Researcher: A tryptophan lies among helical leucines at this site on a DUF2384 domain-containing protein from Pseudomonadota. Our binder is a nanobody, numbered sequentially along its chain.

Target: MLKRAPRPTADRAKVLSQALSQVAGRLEIGPTEIGQIVGVSQPTASRLLHGSYNLKETGKEWELSTHLVRLYRSLFSLVGGDEALARGWLRSANDAFFGQRPIDVIKRIDGLLNVCDYLDTHRARV

Starting nanobody: DVQLQASGGGSVQAGGSLRLSCVASQNISSFFFVGWYRQVPGSQRERVALILDNIIYYAGSVEGRFTISRDNAKNSIYLQMNNLKPEDSAVYYCRAKDLKDYWGQGTQVTVSS

A model of the two together, with the target as the first chain:
């Protein structure tokens, strides 16, 4: 008989922290930029990416990390699973963002949400 | 759904030019991803030239020789191929993608020495 325990808050923090670490690896975003995007210091971002720090559910870094994971999922789908194209898109100047690179735009909270919405608009096409 | 019709292939001598066209059966102007791939028998399809959102990508082997463009009014994607080489011989496929992935049936390009 399979045992199933309720998922505690610490497990949810571990799951998102692992997802963020995987996204950072796949998009080749280092600790400095992760810290700028999700609002933690570079040493904290380094620990997060190495698995020795878990995000706190009540913090802004949790909310921002959720949006970055959402961004990755949308972008990965739009590029047909081609992670090299995803990395290239992030680092290319884009007229939709006034000539800025999306990787720089997402370092601001409003920019992160705008990029997520931009990608979701393309995914919502019928 | 969307149907893609590729054309413009043929046989040319090395140094020649060809222009490939891909016509979509409906509006693809909002597609995030359009472009051209090619496949040699026994190999996987490889990227040749893509328009990814507002960004143009070329494979290193064709950069400077090939030019991708799109005409949204005609629902068409083009590949101008100049200074063709025998190694450019392949079946060329157009692709358009949003949530769904659409491929043309291909057009043969053969470049002889």
């Amino acid at each position: 008989m399979l045992k199933r325990a309720p998922r505690p808050t610490a497990d949810r923090a571990k799951v998102l922290s692992q997802a963020l670490s995987q996204v950072a690896g796949r998009l080749e975003i280092g600790p400095t930029e992760i810290g700028q995007i999700v609002g933690v210091s570079q040493p904290t971002a380094s620990r997060l990416l190495h698995g020795s720090y878990n995000l706190k559910e009540t913090g802004k870094e949790w909310e921002l990390s959720t949006h970055l994971v959402r961004l990755y999922r949308s972008l990965f789908s739009l590029v047909g699973g081609d992670e090299a194209l995803a990395r290239g898109w992030l680092r290319s100047a884009n007229d939709a963002f006034f000539g800025q690179r999306p990787i720089d735009v997402i370092k601001r909270i409003d920019g992160l949400l705008n990029v997520c919405d931009y990608l979701d608009t393309h995914r919502a096409r019928v | 759904d969307v149907q893609l019709q590729a054309s413009g292939g043929g046989s040319v001598q090395a140094g020649g030019s060809l222009r490939l066209s891909c016509v979509a059966s409906q509006n693809i102007s909002s597609f995030f991803f359009v472009g051209w791939y090619r496949q040699v028998p026994g190999s996987q399809r490889e990227r040749v030239a893509l328009i990814l959102d507002n960004i143009i990508y070329y494979a290193g082997s064709v950069e400077g020789r090939f030019t991708i463009s799109r005409d949204n009014a005609k629902n068409s994607i083009y590949l101008q191929m100049n200074n063709l080489k025998p190694e450019d011989s392949a079946v060329y496929y157009c692709r358009a993608k949003d949530l769904k992935d659409y491929w043309g049936q291909g057009t043969q390009v053969t470049v002889s020495s």

How do they meet?

Modeller: The target's Trp89, Leu75, Leu78, Val79, Leu85 and Leu119 offer a hydrophobic surface, bordered by Asp82, Asn94, His122 and Arg125. All three binder CDRs and some framework reach the site. Every structure and binding effect discussed here is computed, not measured.

Researcher: What does F31K/F32Y/D53Y do?

Modeller: It ranks far lower, so the start remains the incumbent. In CDR1, Phe31 only grazes the target's Arg125, but Phe32 nestles among its leucines, Trp89 and His122. CDR2's Asp53 hydrogen-bonds to the target's Trp89, Asn94 and Tyr118. The mutant cannot be placed reliably. Burying a hydroxyl at 32 or losing the carboxylate at 53 could be responsible.

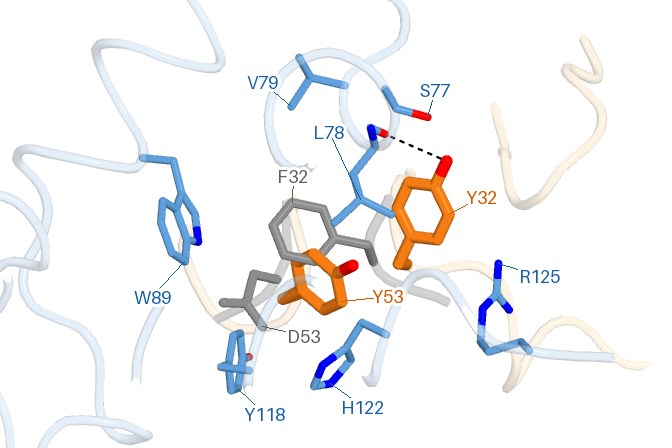
D53Y and F32Y near the target's Leu78, Trp89 and Tyr118, with old side chains gray, new ones orange and target residues blue. Throughout, dashed lines are the polar contacts of just the one model drawn; the description keeps to bonds found in a majority of the models.

Researcher: And L52S/D98S?

Modeller: This is expected to enhance affinity and becomes the incumbent. In CDR2, Leu52's packing against the target's Val79, Leu85 and Trp89 dwindles to a brush with Trp89. In CDR3, position 98 trades a salt bridge to the target's Arg125 for faint contacts around Leu78. Binder Phe32 gains Val79 and Asn54 bonds to the target's Asp95 backbone, while Asp53 loses Trp89. These contacts don't readily explain the gain.

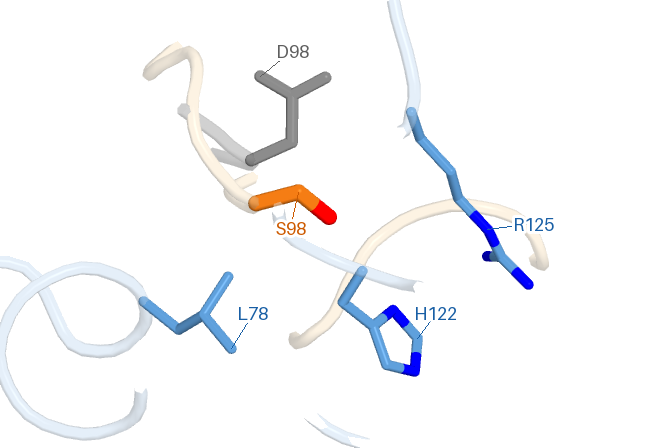
D98S beside the target's Leu78, His122 and Arg125.

Researcher: What about S52L/I55R?

Modeller: The predicted effect is strongly negative. Leu52 recovers the target's Leu85 and Trp89, but Arg55 in CDR2 keeps only Ser92, where isoleucine also met Asn94. Binder Phe33 loses Leu85, and Asn54 its bond to Asp95. The long, charged arginine may suit this edge poorly, though it isn't tested alone.

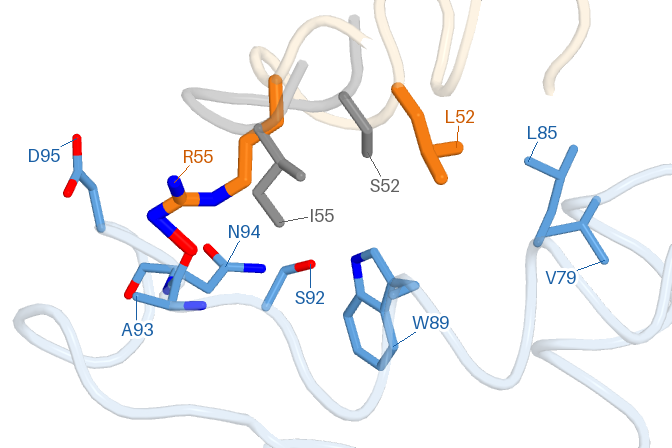
I55R and S52L with the target's Leu85, Trp89, Ser92 and Asn94.

Researcher: How does F33L fare?

Modeller: It ranks about level, and the incumbent stays. Leucine covers the target's Val79 and Leu85 as phenylalanine does, suggesting this CDR1 position needs no ring. Nearby, binder Asp53 regains Trp89 while Asn54 lets go of Asp95.

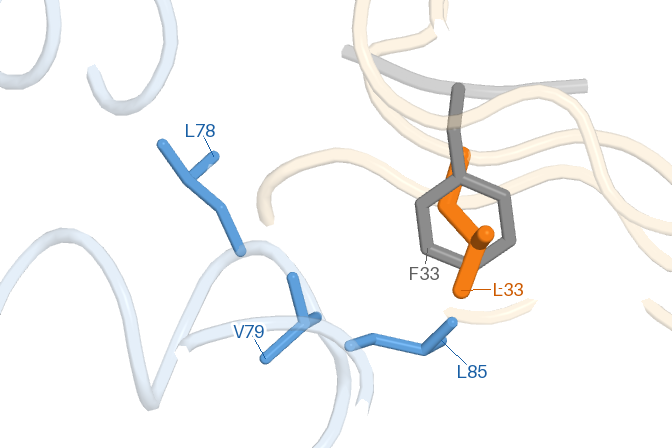
F33L next to the target's Leu78, Val79 and Leu85.

Researcher: What happens with S29R/F32W/K97E?

Modeller: It is computed to be highly unfavorable. In the incumbent, CDR1's Ser29 skims the target's Arg125, Phe32 fills the hydrophobic hollow, and CDR3's Lys97 bonds to the target's Ser77 backbone. No dependable arrangement emerges for the mutant. Tryptophan may be too large, and glutamate cannot donate lysine's hydrogen bond, but the causes are inseparable.

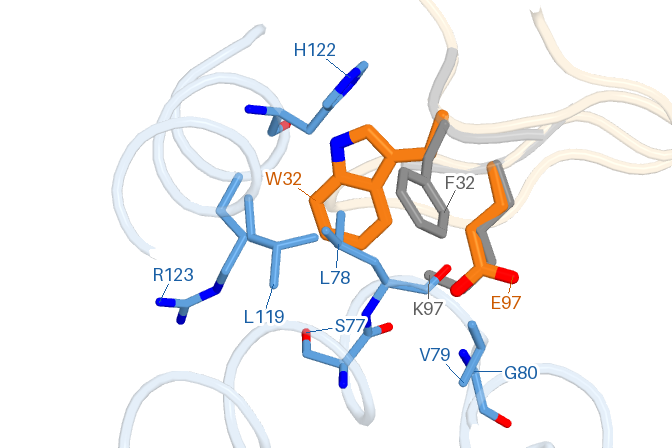
F32W and K97E, overlaid on the earlier design's pose, near the target's Ser77, Leu78 and Leu119.

Researcher: And F33M/N54H?

Modeller: That ranks much lower. Binder Phe33 rests against the target's Val79 and Leu85, while CDR2's Asn54 bonds to the backbone of Ala93 and Asp95. With the mutations, the binding geometry is uncertain. Methionine stays hydrophobic, so I suspect histidine's bulk beside that backbone, without proof.

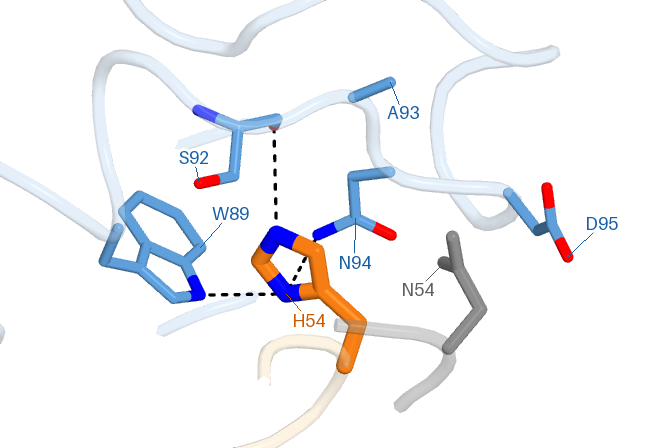
N54H by the target's Ala93, Asn94 and Asp95.

Researcher: Where does F31Q/F32N/L99D land?

Modeller: Far below the incumbent, with no trustworthy complex. Binder Phe31 and CDR3's Leu99 make only glancing contacts, both including the target's His122, whereas Phe32 is extensively engaged. A small polar asparagine would probably leave that hydrophobic hollow poorly filled, although the other mutations may contribute.

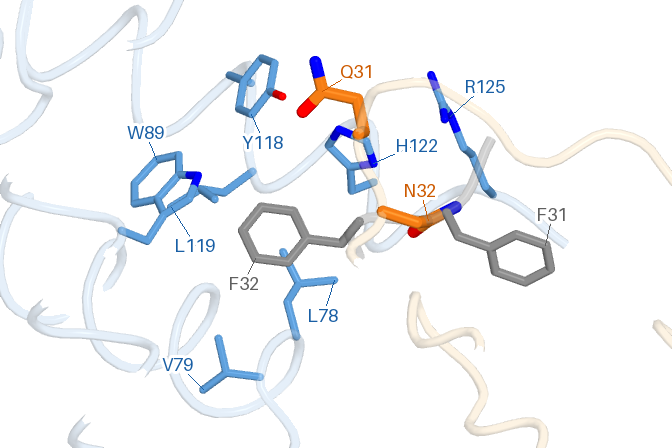
F32N and F31Q, overlaid on the earlier design's pose, with the target's Leu78, Trp89 and His122.

Researcher: What is predicted for N54Y/Y57Q?

Modeller: The pair is expected to reduce affinity sharply. It replaces Asn54, with its backbone bonds, and CDR2's Tyr57, which lies against the target's Leu85 and Gly88 and bonds to the Trp89 backbone. The mutant's position is unresolved. Either added bulk at 54 or the missing ring at 57 could matter.

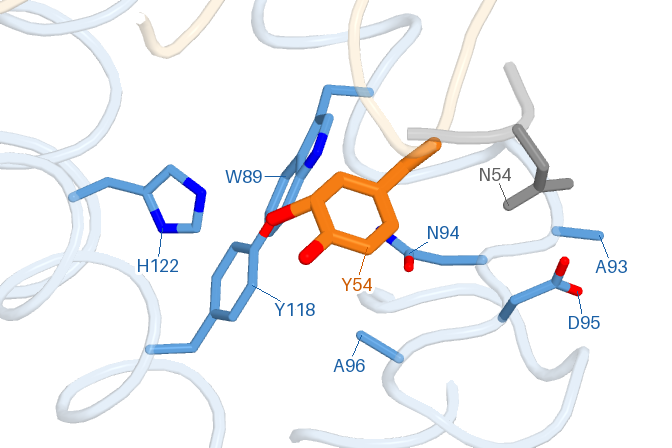
N54Y near the target's Asn94, Asp95 and Tyr118.

Researcher: How about S29E/N54H?

Modeller: The predicted effect is large and negative. Glu29 merely brushes the target's Arg125, as serine does, forming no salt bridge. His54 still touches the target's Asp95 but lacks asparagine's backbone hydrogen bonds. A ring at 54 again looks suspect, though it never appears alone.

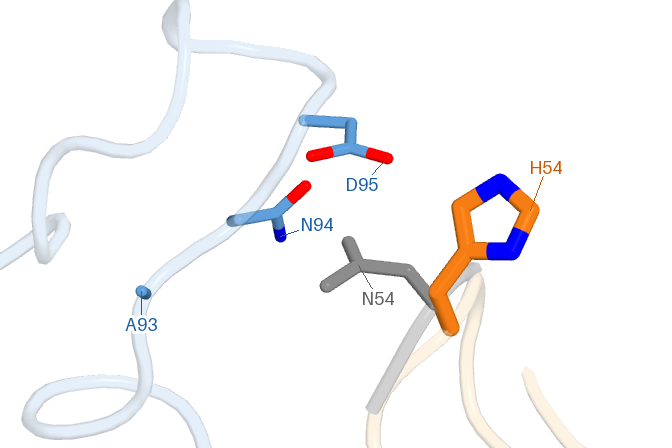
N54H alongside the target's Ala93, Asn94 and Asp95.

Researcher: What does K100G do?

Modeller: It is computed to be neutral and isn't kept. Neither lysine nor glycine at this CDR3 position makes lasting contact with the target, which probably explains the indifference.

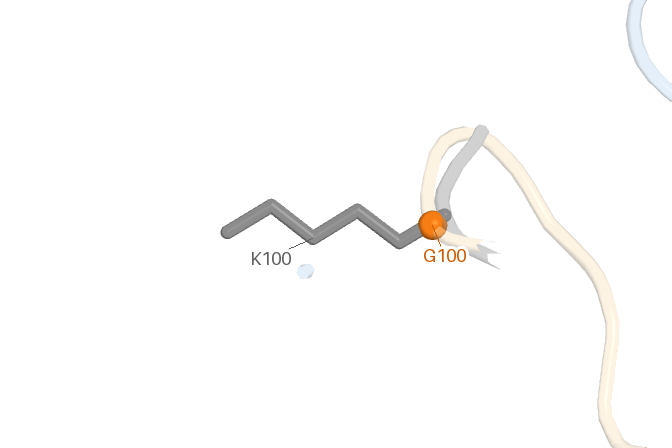
K100G, with no target residue near enough to draw.

Researcher: And S98Y?

Modeller: This single mutation ranks far lower. Binder Ser98 sits lightly against the target's Ser77, Leu78 and His122, and with tyrosine the complex cannot be modelled confidently. The large ring may disturb how CDR3 settles, but no contacts confirm that.

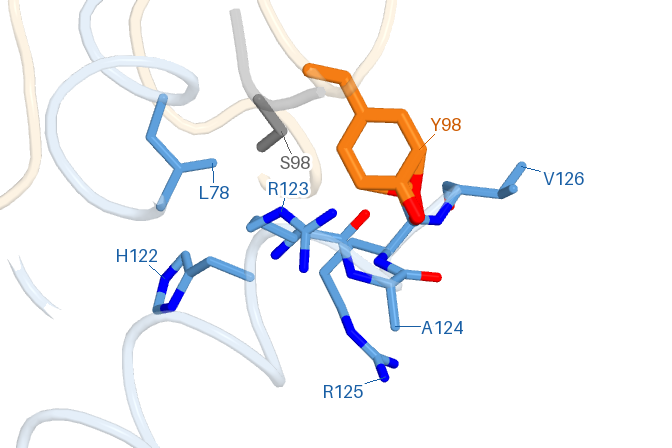
S98Y among the target's Leu78, His122, Arg123 and Arg125.

Researcher: What comes of F31L/L50M?

Modeller: It is computed to be very unfavorable. Binder Phe31 hardly reaches the target's His122, and CDR2's Leu50 leans on Leu85. Both replacements remain hydrophobic, yet no reliable placement results. The contacts leave so large a drop unexplained.

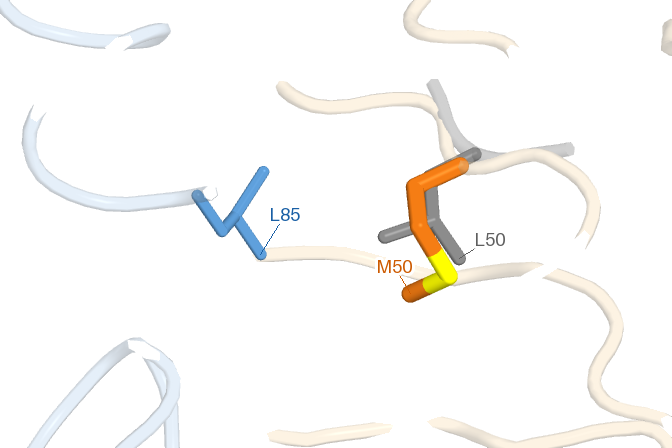
L50M beside the target's Leu85.

Researcher: How does K97F compare?

Modeller: It is expected to reduce affinity greatly. Binder Lys97 lays its chain along the target's Leu78 and hydrogen-bonds to the Ser77 backbone. The mutant's orientation is uncertain. Phenylalanine, like the earlier glutamate, cannot donate that bond, so a flexible donor seems valuable here.

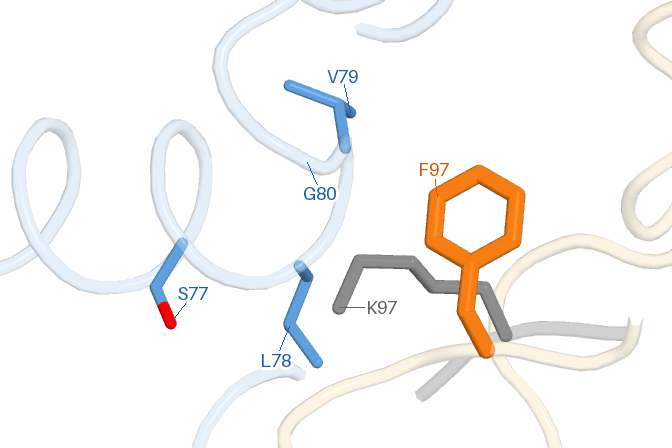
K97F near the target's Ser77, Leu78 and Gly80.

Researcher: And L99S?

Modeller: The predicted effect is positive, making this the incumbent. Leucine only skims the target's Ser77, Leu78, His122 and Arg123. Serine sits against Arg123 and hydrogen-bonds to the backbone of Arg123 and Arg125. A small polar residue apparently suits this exposed backbone better than a loosely seated hydrophobe.

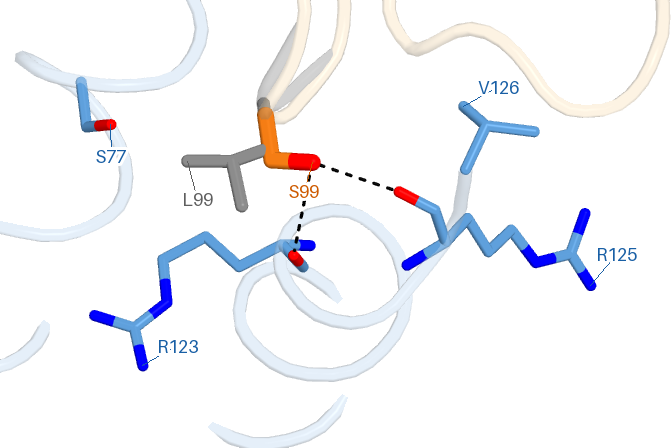
L99S with the target's Ser77, Arg123 and Arg125.

Researcher: What about F33L/S52L/N54G?

Modeller: It ranks higher and takes over as incumbent. Leu52 regains the target's Leu85 and Trp89, binder Asp53 bonds to Trp89 again, and framework Arg47 recovers Leu85. Leu33 retains just a light touch on Leu85, and Gly54 gives up asparagine's backbone bonds. Those bonds are therefore dispensable here, so bulk may better explain the histidine and tyrosine results. Leu52's compatibility also casts more suspicion on Arg55 earlier. No single mutation can claim this gain.

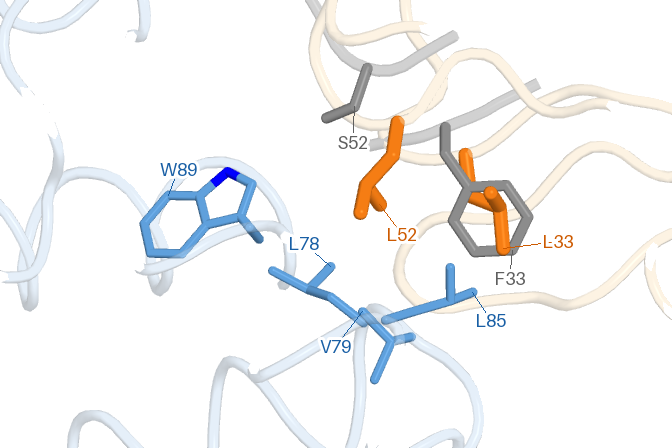
F33L and S52L by the target's Val79, Leu85 and Trp89.

Researcher: What happens with F32L/R95Q/S98Y?

Modeller: It is computed to be strongly unfavorable and is dropped. Leu32 keeps the target's Leu78 and His122 and adds Tyr118, but loses Leu75, Trp89 and Leu119. CDR3's Gln95 loses arginine's faint contact with the target's Gly80. Tyr98 does find room, bonding to the backbone of the target's Thr121, His122 and Arg125, while binder Ser99 loses its Arg125 bond. An underfilled hollow and a shifted CDR3 could both contribute.

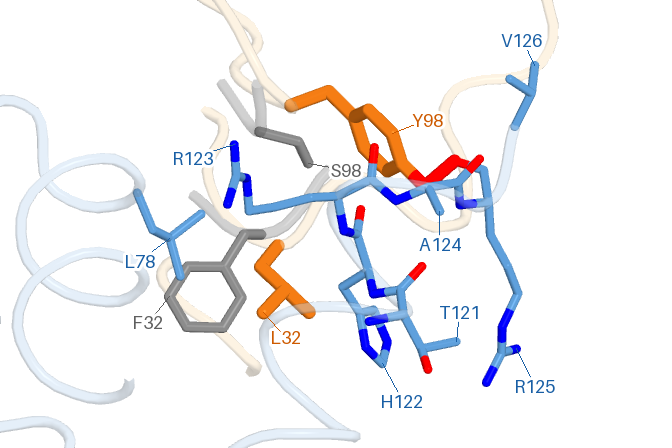
F32L and S98Y with the target's Leu78, Thr121, His122 and Arg125.

Researcher: Which design is best overall?

Modeller: The one carrying F33L/N54G/D98S/L99S, with Leu52 restored. It ranks far above the start, and its predicted interface is confident.

Final nanobody: DVQLQASGGGSVQAGGSLRLSCVASQNISSFFLVGWYRQVPGSQRERVALILDGIIYYAGSVEGRFTISRDNAKNSIYLQMNNLKPEDSAVYYCRAKSSKDYWGQGTQVTVSS

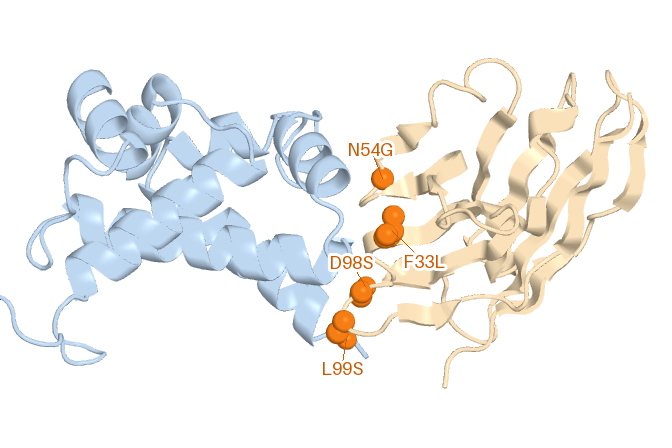
The whole final complex, with the target pale blue, the binder pale orange and side chains differing from the start as orange spheres.

Researcher: So what does this target want from a binder?

Modeller: The predictions favor Phe32 in the hollow formed by the target's Leu75, Leu78, Trp89, Leu119 and His122. Every design replacing it ranks far lower, though always with other mutations present. Binder Leu50, Leu52 and Tyr57 cover the target's Leu85, and either leucine or phenylalanine serves at 33.

Around that core they favor well-placed polar groups: binder Asp53 bonding to Trp89, Asn94 and Tyr118, Arg47 pairing with Asp82, Lys97 reaching the Ser77 backbone, and Ser99 meeting the backbone at Arg125. Binder positions 54 and 98 do best small, while 100 tolerates losing its side chain. The predictions argue against phenylalanine at 97 and tyrosine at 98 and, less certainly, against rings at 54 and arginine at 55.